Mutating a nanobody against a PemK-like toxin

The target was a PemK-like plasmid maintenance toxin from Hyphomicrobiales.

Target sequence: MLPAEIKVGHVFRYSYLWHWQHREGREEGDKDRPCLVLALVAMQEDGSPVVRVLPITHSPPSDPDDAIEIPAAVKLRLRLDGERSWIVLTESNRFAWPGPDIRPLETESGYYGPLPPSLFAAVKRRFIAIATGQAHTSTSRTA

Starting nanobody, numbered sequentially along the chain: DVQLVESGGGLVQPGGSLRLSCAASESIADIVVMAWYRQGPGEQRELVAVILGLTDTDYADSVKGRFTISRDNAKNMVYLLMSNLRPEDTAVYYCNRSPNVPWGQGTQVTVSS

Nothing was measured at the bench, and all structures and effects on binding were computed.

The first step changed the nanobody's Val32 to Ile, Leu52 to Met, Leu54 to Glu and Pro99 to Lys. Val32, in CDR1, had rested on target Val41, Arg52 and Phe127. In CDR2, Leu52 had touched target Leu38, Lys124, Phe127 and Ile128, while Leu54 lay along the target strand from Leu40 to Ala42. Pro99, in CDR3, had met target Thr132 and Gly133. Predicted binding was about the same, so the starting design remained the template, the best design so far and the basis for the next step. Ile32 and Met52 kept the old contacts. Glu54 lost the packing and a backbone hydrogen bond to target Leu40, whereas Lys99 gained a backbone bond to target Thr132, so losses and gains may have cancelled.

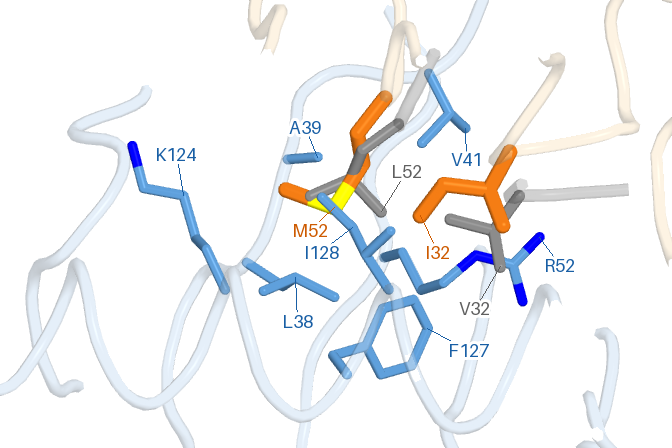
Leu52 to Met and Val32 to Ile, with old side chains in gray, new ones in orange, and target residues including Leu38, Val41 and Phe127 in blue. Throughout, dashed lines are the polar contacts of just the one model drawn; some don't hold up in repeat predictions, and the text doesn't count them.

The second step combined Val32 to Ala, Leu52 to Tyr, Leu54 to Tyr and Asp56 to Thr. The first three residues had supplied aliphatic packing, and Asp56 had formed a salt bridge with target Lys124. The variant came out far behind in the prediction. It could not be placed reliably on the target, so its contacts were unknown, although crowding by two rings and loss of the charge pair were plausible causes.

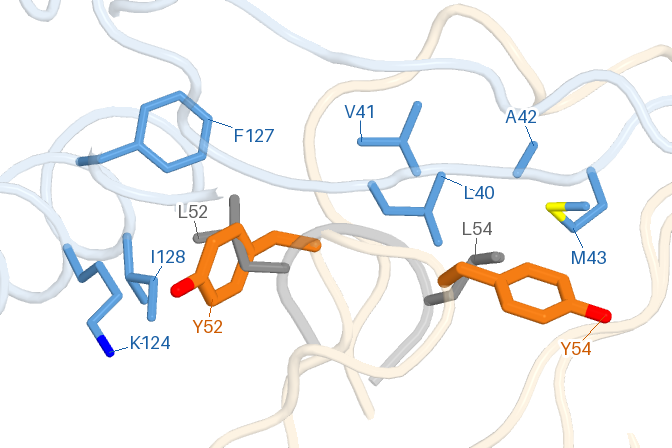
Leu52 to Tyr and Leu54 to Tyr near target Leu40, Val41, Lys124 and Phe127.

Next, Val32 to Tyr was tried alone, at the site bounded by target Val41, Arg52 and Phe127. The predicted effect was strongly negative. No dependable binding geometry emerged, perhaps because a space that accepted valine or isoleucine could not hold a long, rigid ring.

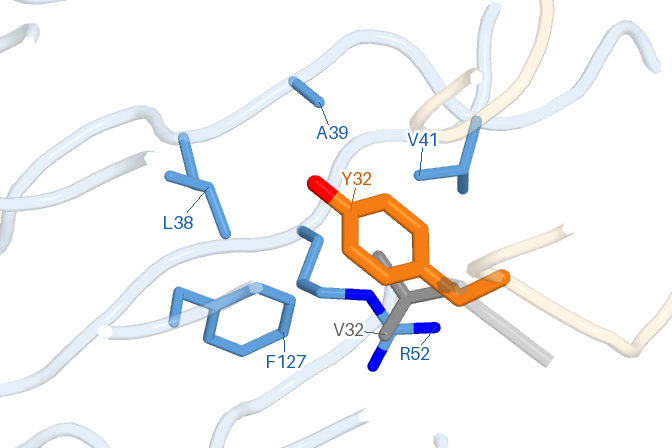
Val32 to Tyr beside target Val41, Arg52 and Phe127.

The fourth step changed Ala29 to Val, Asp30 to Gln, Ser98 to Val and Pro99 to Tyr. Ala29 and Ser98 had only grazed the target, but Asp30 had made a salt bridge with target Arg94, and Pro99 had leaned on target Thr132 and Gly133. The modelled interaction got much weaker, and the arrangement of the complex became uncertain. Neutral glutamine could not have kept the salt bridge, though any of the four mutations might have contributed.

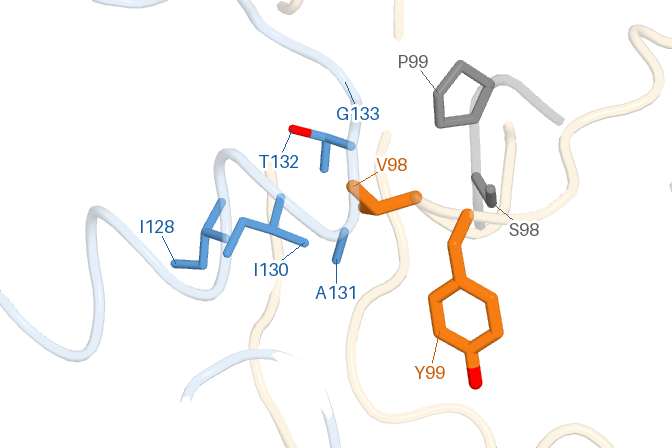
Pro99 to Tyr and Ser98 to Val, laid onto the template's pose, near target Ala131, Thr132 and Gly133.

The fifth step was Gly53 to Thr, at a CDR2 residue that had brushed target Ala39, Leu40 and Val41. This mutation was predicted to weaken binding greatly. With no trustworthy pose, the reason could only be inferred: there may have been no room for a side chain beside the strand, or the loop may have needed backbone angles that glycine adopts most easily.

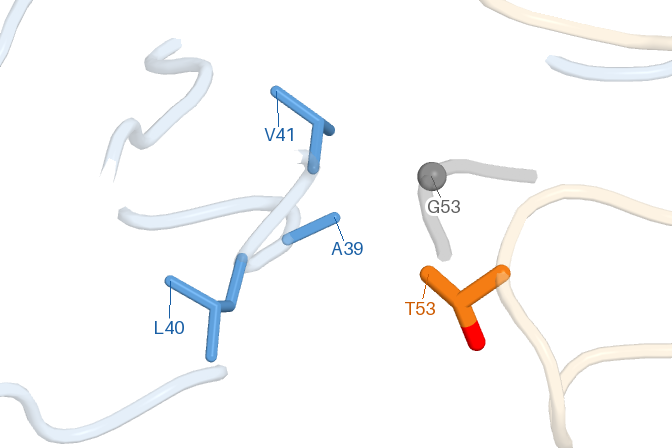
Gly53 to Thr next to target Ala39, Leu40 and Val41.

Leu52 to Arg was then paired with Ser98 to Met. Leu52 had sat among target Leu38, Lys124, Phe127 and Ile128, while Ser98 had scarcely reached target Ala131. The pair fell far behind the template in the prediction and gave no clear binding mode. A positive charge in a largely hydrophobic patch, next to a lysine, was a likely liability, but its effect was not separated from that of Met98.

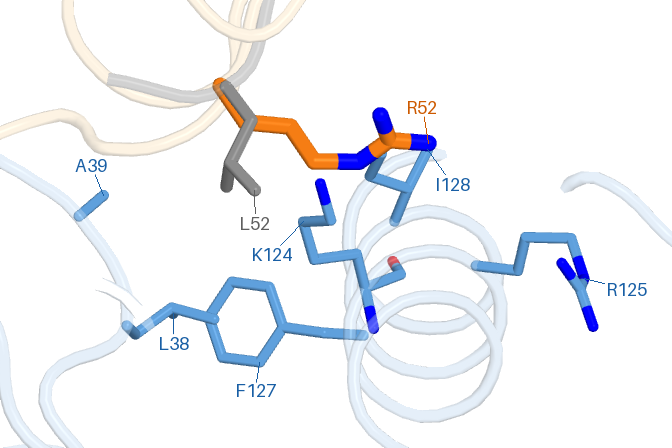
Leu52 to Arg, superimposed on the template's pose, among target Leu38, Lys124, Phe127 and Ile128.

The seventh step made a single mutation, Ser98 to Gly, at the CDR3 residue that had lightly touched target Ala131. The predicted effect was positive, and this variant became the template. Gly98 only skimmed target Ala131 and Thr132. Elsewhere, the nanobody's Val33 gained packing against target Ile128, and its Tyr37 lost a hydrogen bond to the backbone of target Thr132. A more flexible loop may have let the nanobody settle differently, but the contacts did not clearly explain the gain.

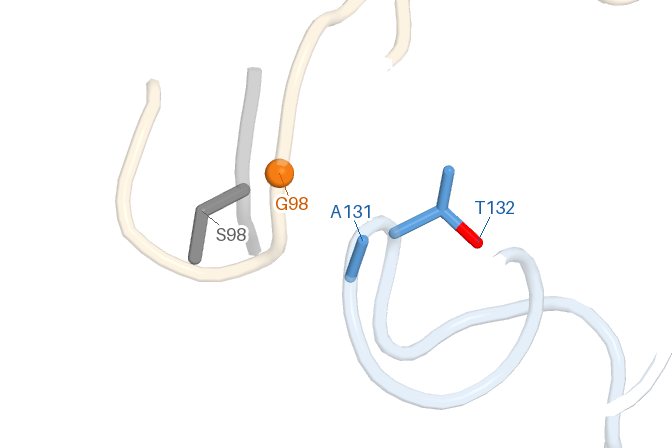
Ser98 to Gly beside target Ala131 and Thr132.

On the Gly98 template, the eighth step introduced Leu52 to Val, Leu54 to Phe, Asn96 to Arg and Pro99 to Ala. The leucines had covered parts of the target's strand and helix, Pro99 had touched target Thr132 and Gly133, and Asn96 had had no consistent partner. Binding was predicted to be much weaker, and the complex could not be modelled with confidence. Shrinking one leucine while enlarging the other may have spoiled the fit of CDR2, although the CDR3 mutations could also have been responsible.

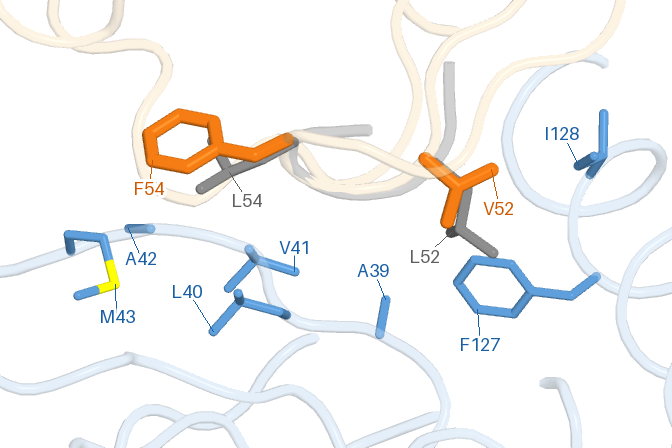
Leu54 to Phe and Leu52 to Val with target Leu40, Val41, Ala42 and Phe127.

The ninth step changed only Pro99 to Arg, replacing the ring that had rested on target Thr132 and Gly133. The modelled interaction got weaker. Yet Arg99 formed hydrogen bonds to the backbone of both target residues, while the nanobody's Leu52 lost contact with target Leu38. The new bonds may have been worth less than the lost packing, since polar groups must give up bonds to water in order to pair with each other.

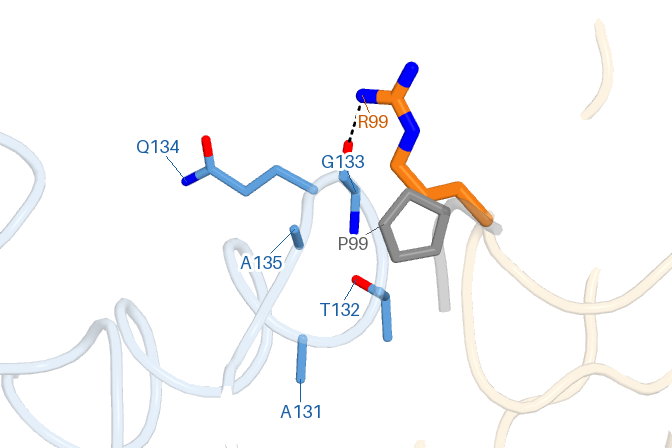
Pro99 to Arg near target Thr132, Gly133 and Gln134.

Ala29 to Ile and Pro99 to Ser followed. Ala29 had lain at the fringe of target Val41, Ala42 and Arg94, and Pro99 against target Thr132 and Gly133. This variant came out behind in the prediction. Ile29 packed against target Ala42, but Ser99 kept only a faint contact with target Gly133, suggesting that the loss in CDR3 outweighed any gain in CDR1.

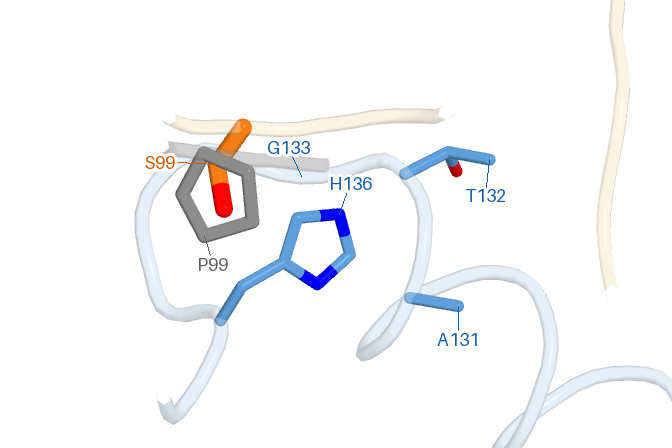
Pro99 to Ser near target Ala131, Thr132 and Gly133.

The eleventh step combined Val32 to Tyr, Val33 to Ser, Asp56 to Gln and Asn96 to Ser. Both valines had touched target Phe127, with Val33 also reaching target Ile128 and Ala131. Asp56 had paired with target Lys124, and Asn96 had made no lasting contact. The predicted effect was large and negative, with no reliable placement on the target. Tyr32 had already been damaging alone, so the result said little about the other mutations.

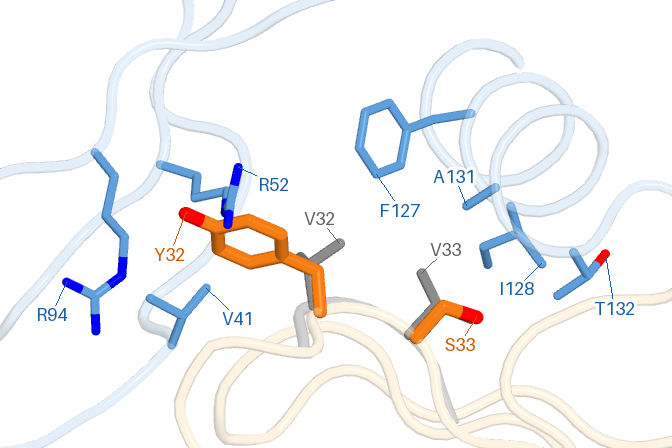
Val32 to Tyr and Val33 to Ser, laid onto the template's pose, with target Val41, Arg52, Phe127 and Ile128.

The twelfth step changed Gly98 to Asn and Pro99 to Ile. Both residues had faced the end of the target helix around Thr132, the glycine only loosely. Together the mutations were predicted to strengthen binding, and both entered the template. Asn98 hydrogen-bonded to the backbone of target Ala131 and touched target Thr132. Ile99 made a backbone-to-backbone hydrogen bond with target Thr132 and packed against target Gly133 and Gln134. Unlike proline, isoleucine has a backbone NH to donate. Arg99 had made such a bond without benefit, however, so the branched side chain or the neighboring asparagine probably mattered too.

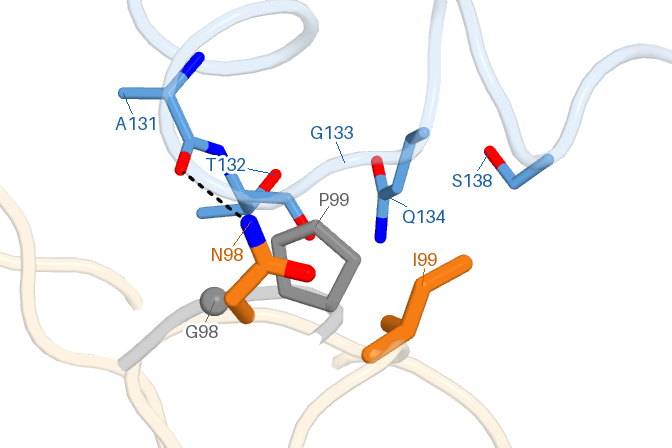
Pro99 to Ile and Gly98 to Asn, with the old nanobody laid onto the new pose, near target Ala131 through Gln134.

The next step brought Val32 to Ile, Leu54 to Ile, Arg97 to His and Val101 to Gln. In this template Val32 had touched target Arg52 and Phe127, and Leu54 had followed the target strand from Leu40 to Ala42. Arg97 had been marginal to the interface, and Val101 had had no regular contact. The modelled interaction got stronger, and all four mutations were carried forward. Ile32 also reached target Val41, Ile54 preserved the strand contacts, and His97 and Gln101 stayed peripheral, while Asn98 lost its hydrogen bond and packing. Better filling of the space at position 32 was a possible reason, but no mutation was isolated, and Ile32 had also been part of the neutral first step.

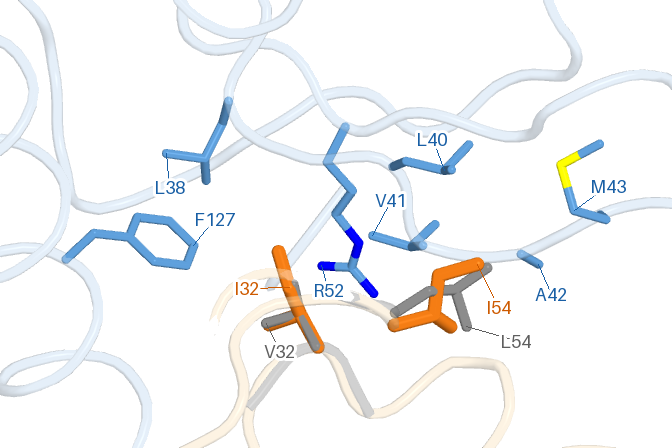
Leu54 to Ile and Val32 to Ile against target Leu40, Val41, Ala42, Arg52 and Phe127.

The fourteenth step reverted Ile99 to Pro. The isoleucine had been bonded to the backbone of target Thr132 and had lain against target Gly133 and Gln134. The reversion came out far behind in the prediction. Pro99 merely touched target Thr132, and the nanobody's Tyr37 lost a hydrogen bond to target Gln134. This single mutation showed that Ile99 mattered in this template, probably through backbone bonding and packing together.

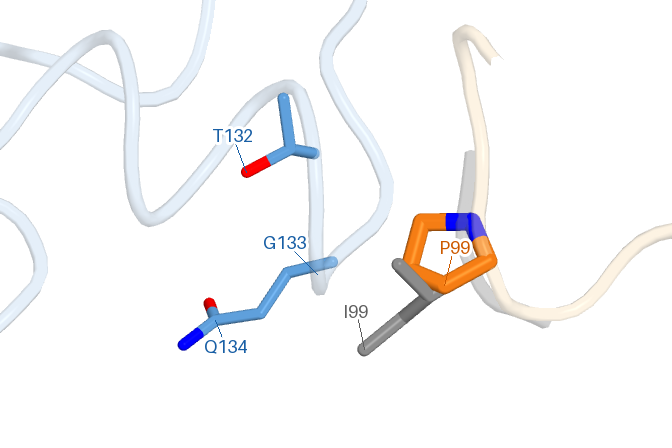
Ile99 to Pro beside target Thr132, Gly133 and Gln134.

Ile54 to Thr then altered the residue covering target Leu40, Val41 and Ala42. It was predicted to weaken binding sharply. Thr54 kept the backbone hydrogen bond to target Leu40 but packed only against target Val41, which pointed to the value of nonpolar bulk here. Glu54 had been tolerated in the first step, though, so the cost of losing this packing may have depended on the accompanying residues.

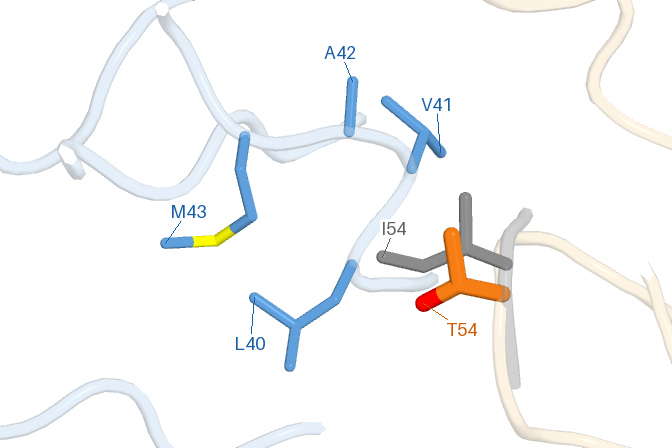
Ile54 to Thr along target Leu40, Val41, Ala42 and Met43.

The sixteenth step changed Val50 to Phe, at a CDR2 residue that had touched target Ile128. The predicted effect was negative. Phe50 met the same partner and gained no other, so the contacts did not explain the decline; the ring may simply have been harder to accommodate.

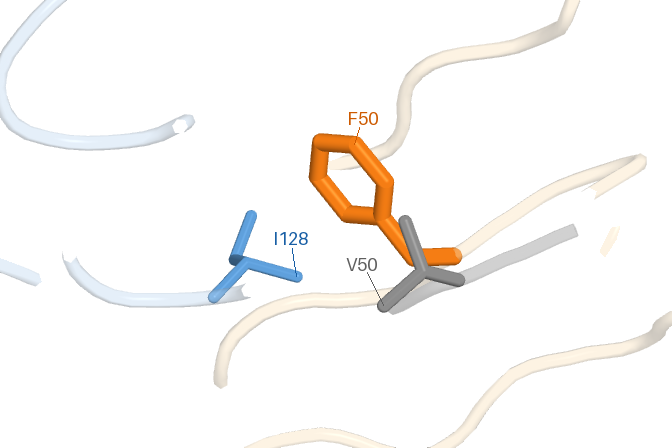
Val50 to Phe beside target Ile128.

The seventeenth step combined Ile32 to Pro, Ile54 to Leu, His97 to Arg and Asn98 to Ser. Both isoleucines had had target Val41 among their partners, while His97 and Asn98 had only grazed target Thr132 and its neighbors. The modelled interaction became far weaker. Leu54 held the strand contacts and Ser98 bonded to the backbone of target Thr132, but Pro32 no longer reached target Val41, and the nanobody's Tyr37 and Ile99 both lost target Gln134. Proline may have distorted CDR1, although the three reversions could have shared the cost.

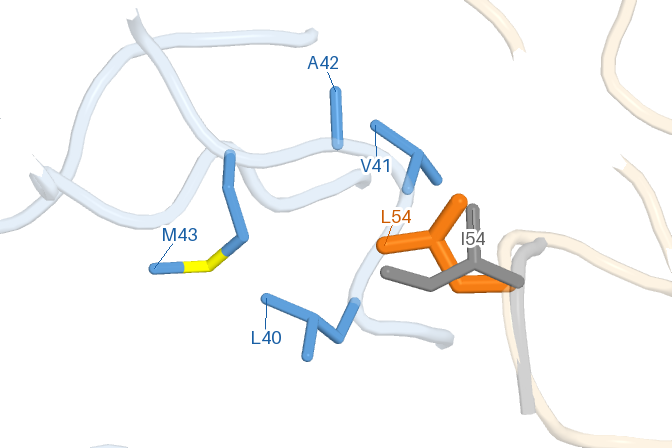
Ile54 to Leu along target Leu40, Val41, Ala42 and Met43.

The eighteenth step changed Ile32 to Thr, Thr55 to Ser, Asn98 to Ser and Ile99 to Pro. Ile32 had rested on target Val41, Arg52 and Phe127, Ile99 had engaged target Thr132 through Gln134, and the other two had made little or no contact. The prediction put this variant far behind. Thr32 gained a hydrogen bond to target Arg52 but lost target Val41, and Pro99 gave up the backbone bond to target Thr132. The return to Pro99, very costly by itself, may have accounted for much of the drop.

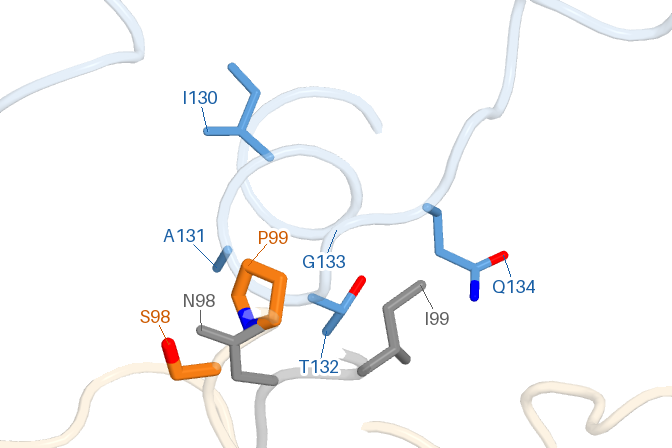
Ile99 to Pro and Asn98 to Ser near target Ala131, Thr132, Gly133 and Gln134.

The best design was therefore the one from the thirteenth step, which came out far ahead of the start in the prediction and had a confidently modelled interface. It carried Val32 to Ile, Leu54 to Ile, Arg97 to His, Ser98 to Asn, Pro99 to Ile and Val101 to Gln.

Final nanobody: DVQLVESGGGLVQPGGSLRLSCAASESIADIIVMAWYRQGPGEQRELVAVILGITDTDYADSVKGRFTISRDNAKNMVYLLMSNLRPEDTAVYYCNHNINQPWGQGTQVTVSS

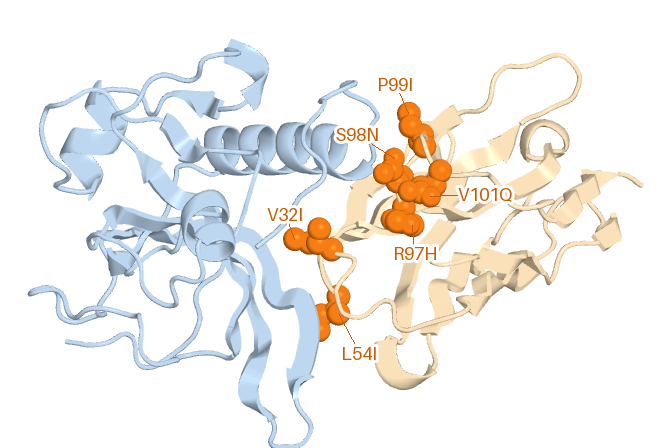
The whole final complex, with the target in pale blue, the nanobody in pale orange and the side chains that differ from the start as orange spheres.

Against this target, the predictions favored medium-sized aliphatic side chains over the strand from Leu38 to Ala42 and the helix bearing Phe127 and Ile128. The nanobody supplied these through Ile32, Val33, Val50, Leu52 and Ile54, with glycine retained at position 53. Its acidic Asp30 and Asp56 paired with target Arg94 and Lys124, respectively, although neither was mutated alone. Ile54 and Ile99 each joined side-chain packing to a backbone hydrogen bond, with target Leu40 and Thr132 respectively, and the framework's Tyr37 and Asn73 added hydrogen bonds to target Gln134 and Val41.

The predictions disfavored tyrosine at nanobody position 32, phenylalanine at 50, threonine at 53 or 54, and proline or arginine at 99. Tyrosine, arginine and valine at 52 were suspect, but appeared only alongside other mutations. Extra hydrogen bonds did not ensure stronger predicted binding, and the favored design combined them with close nonpolar packing.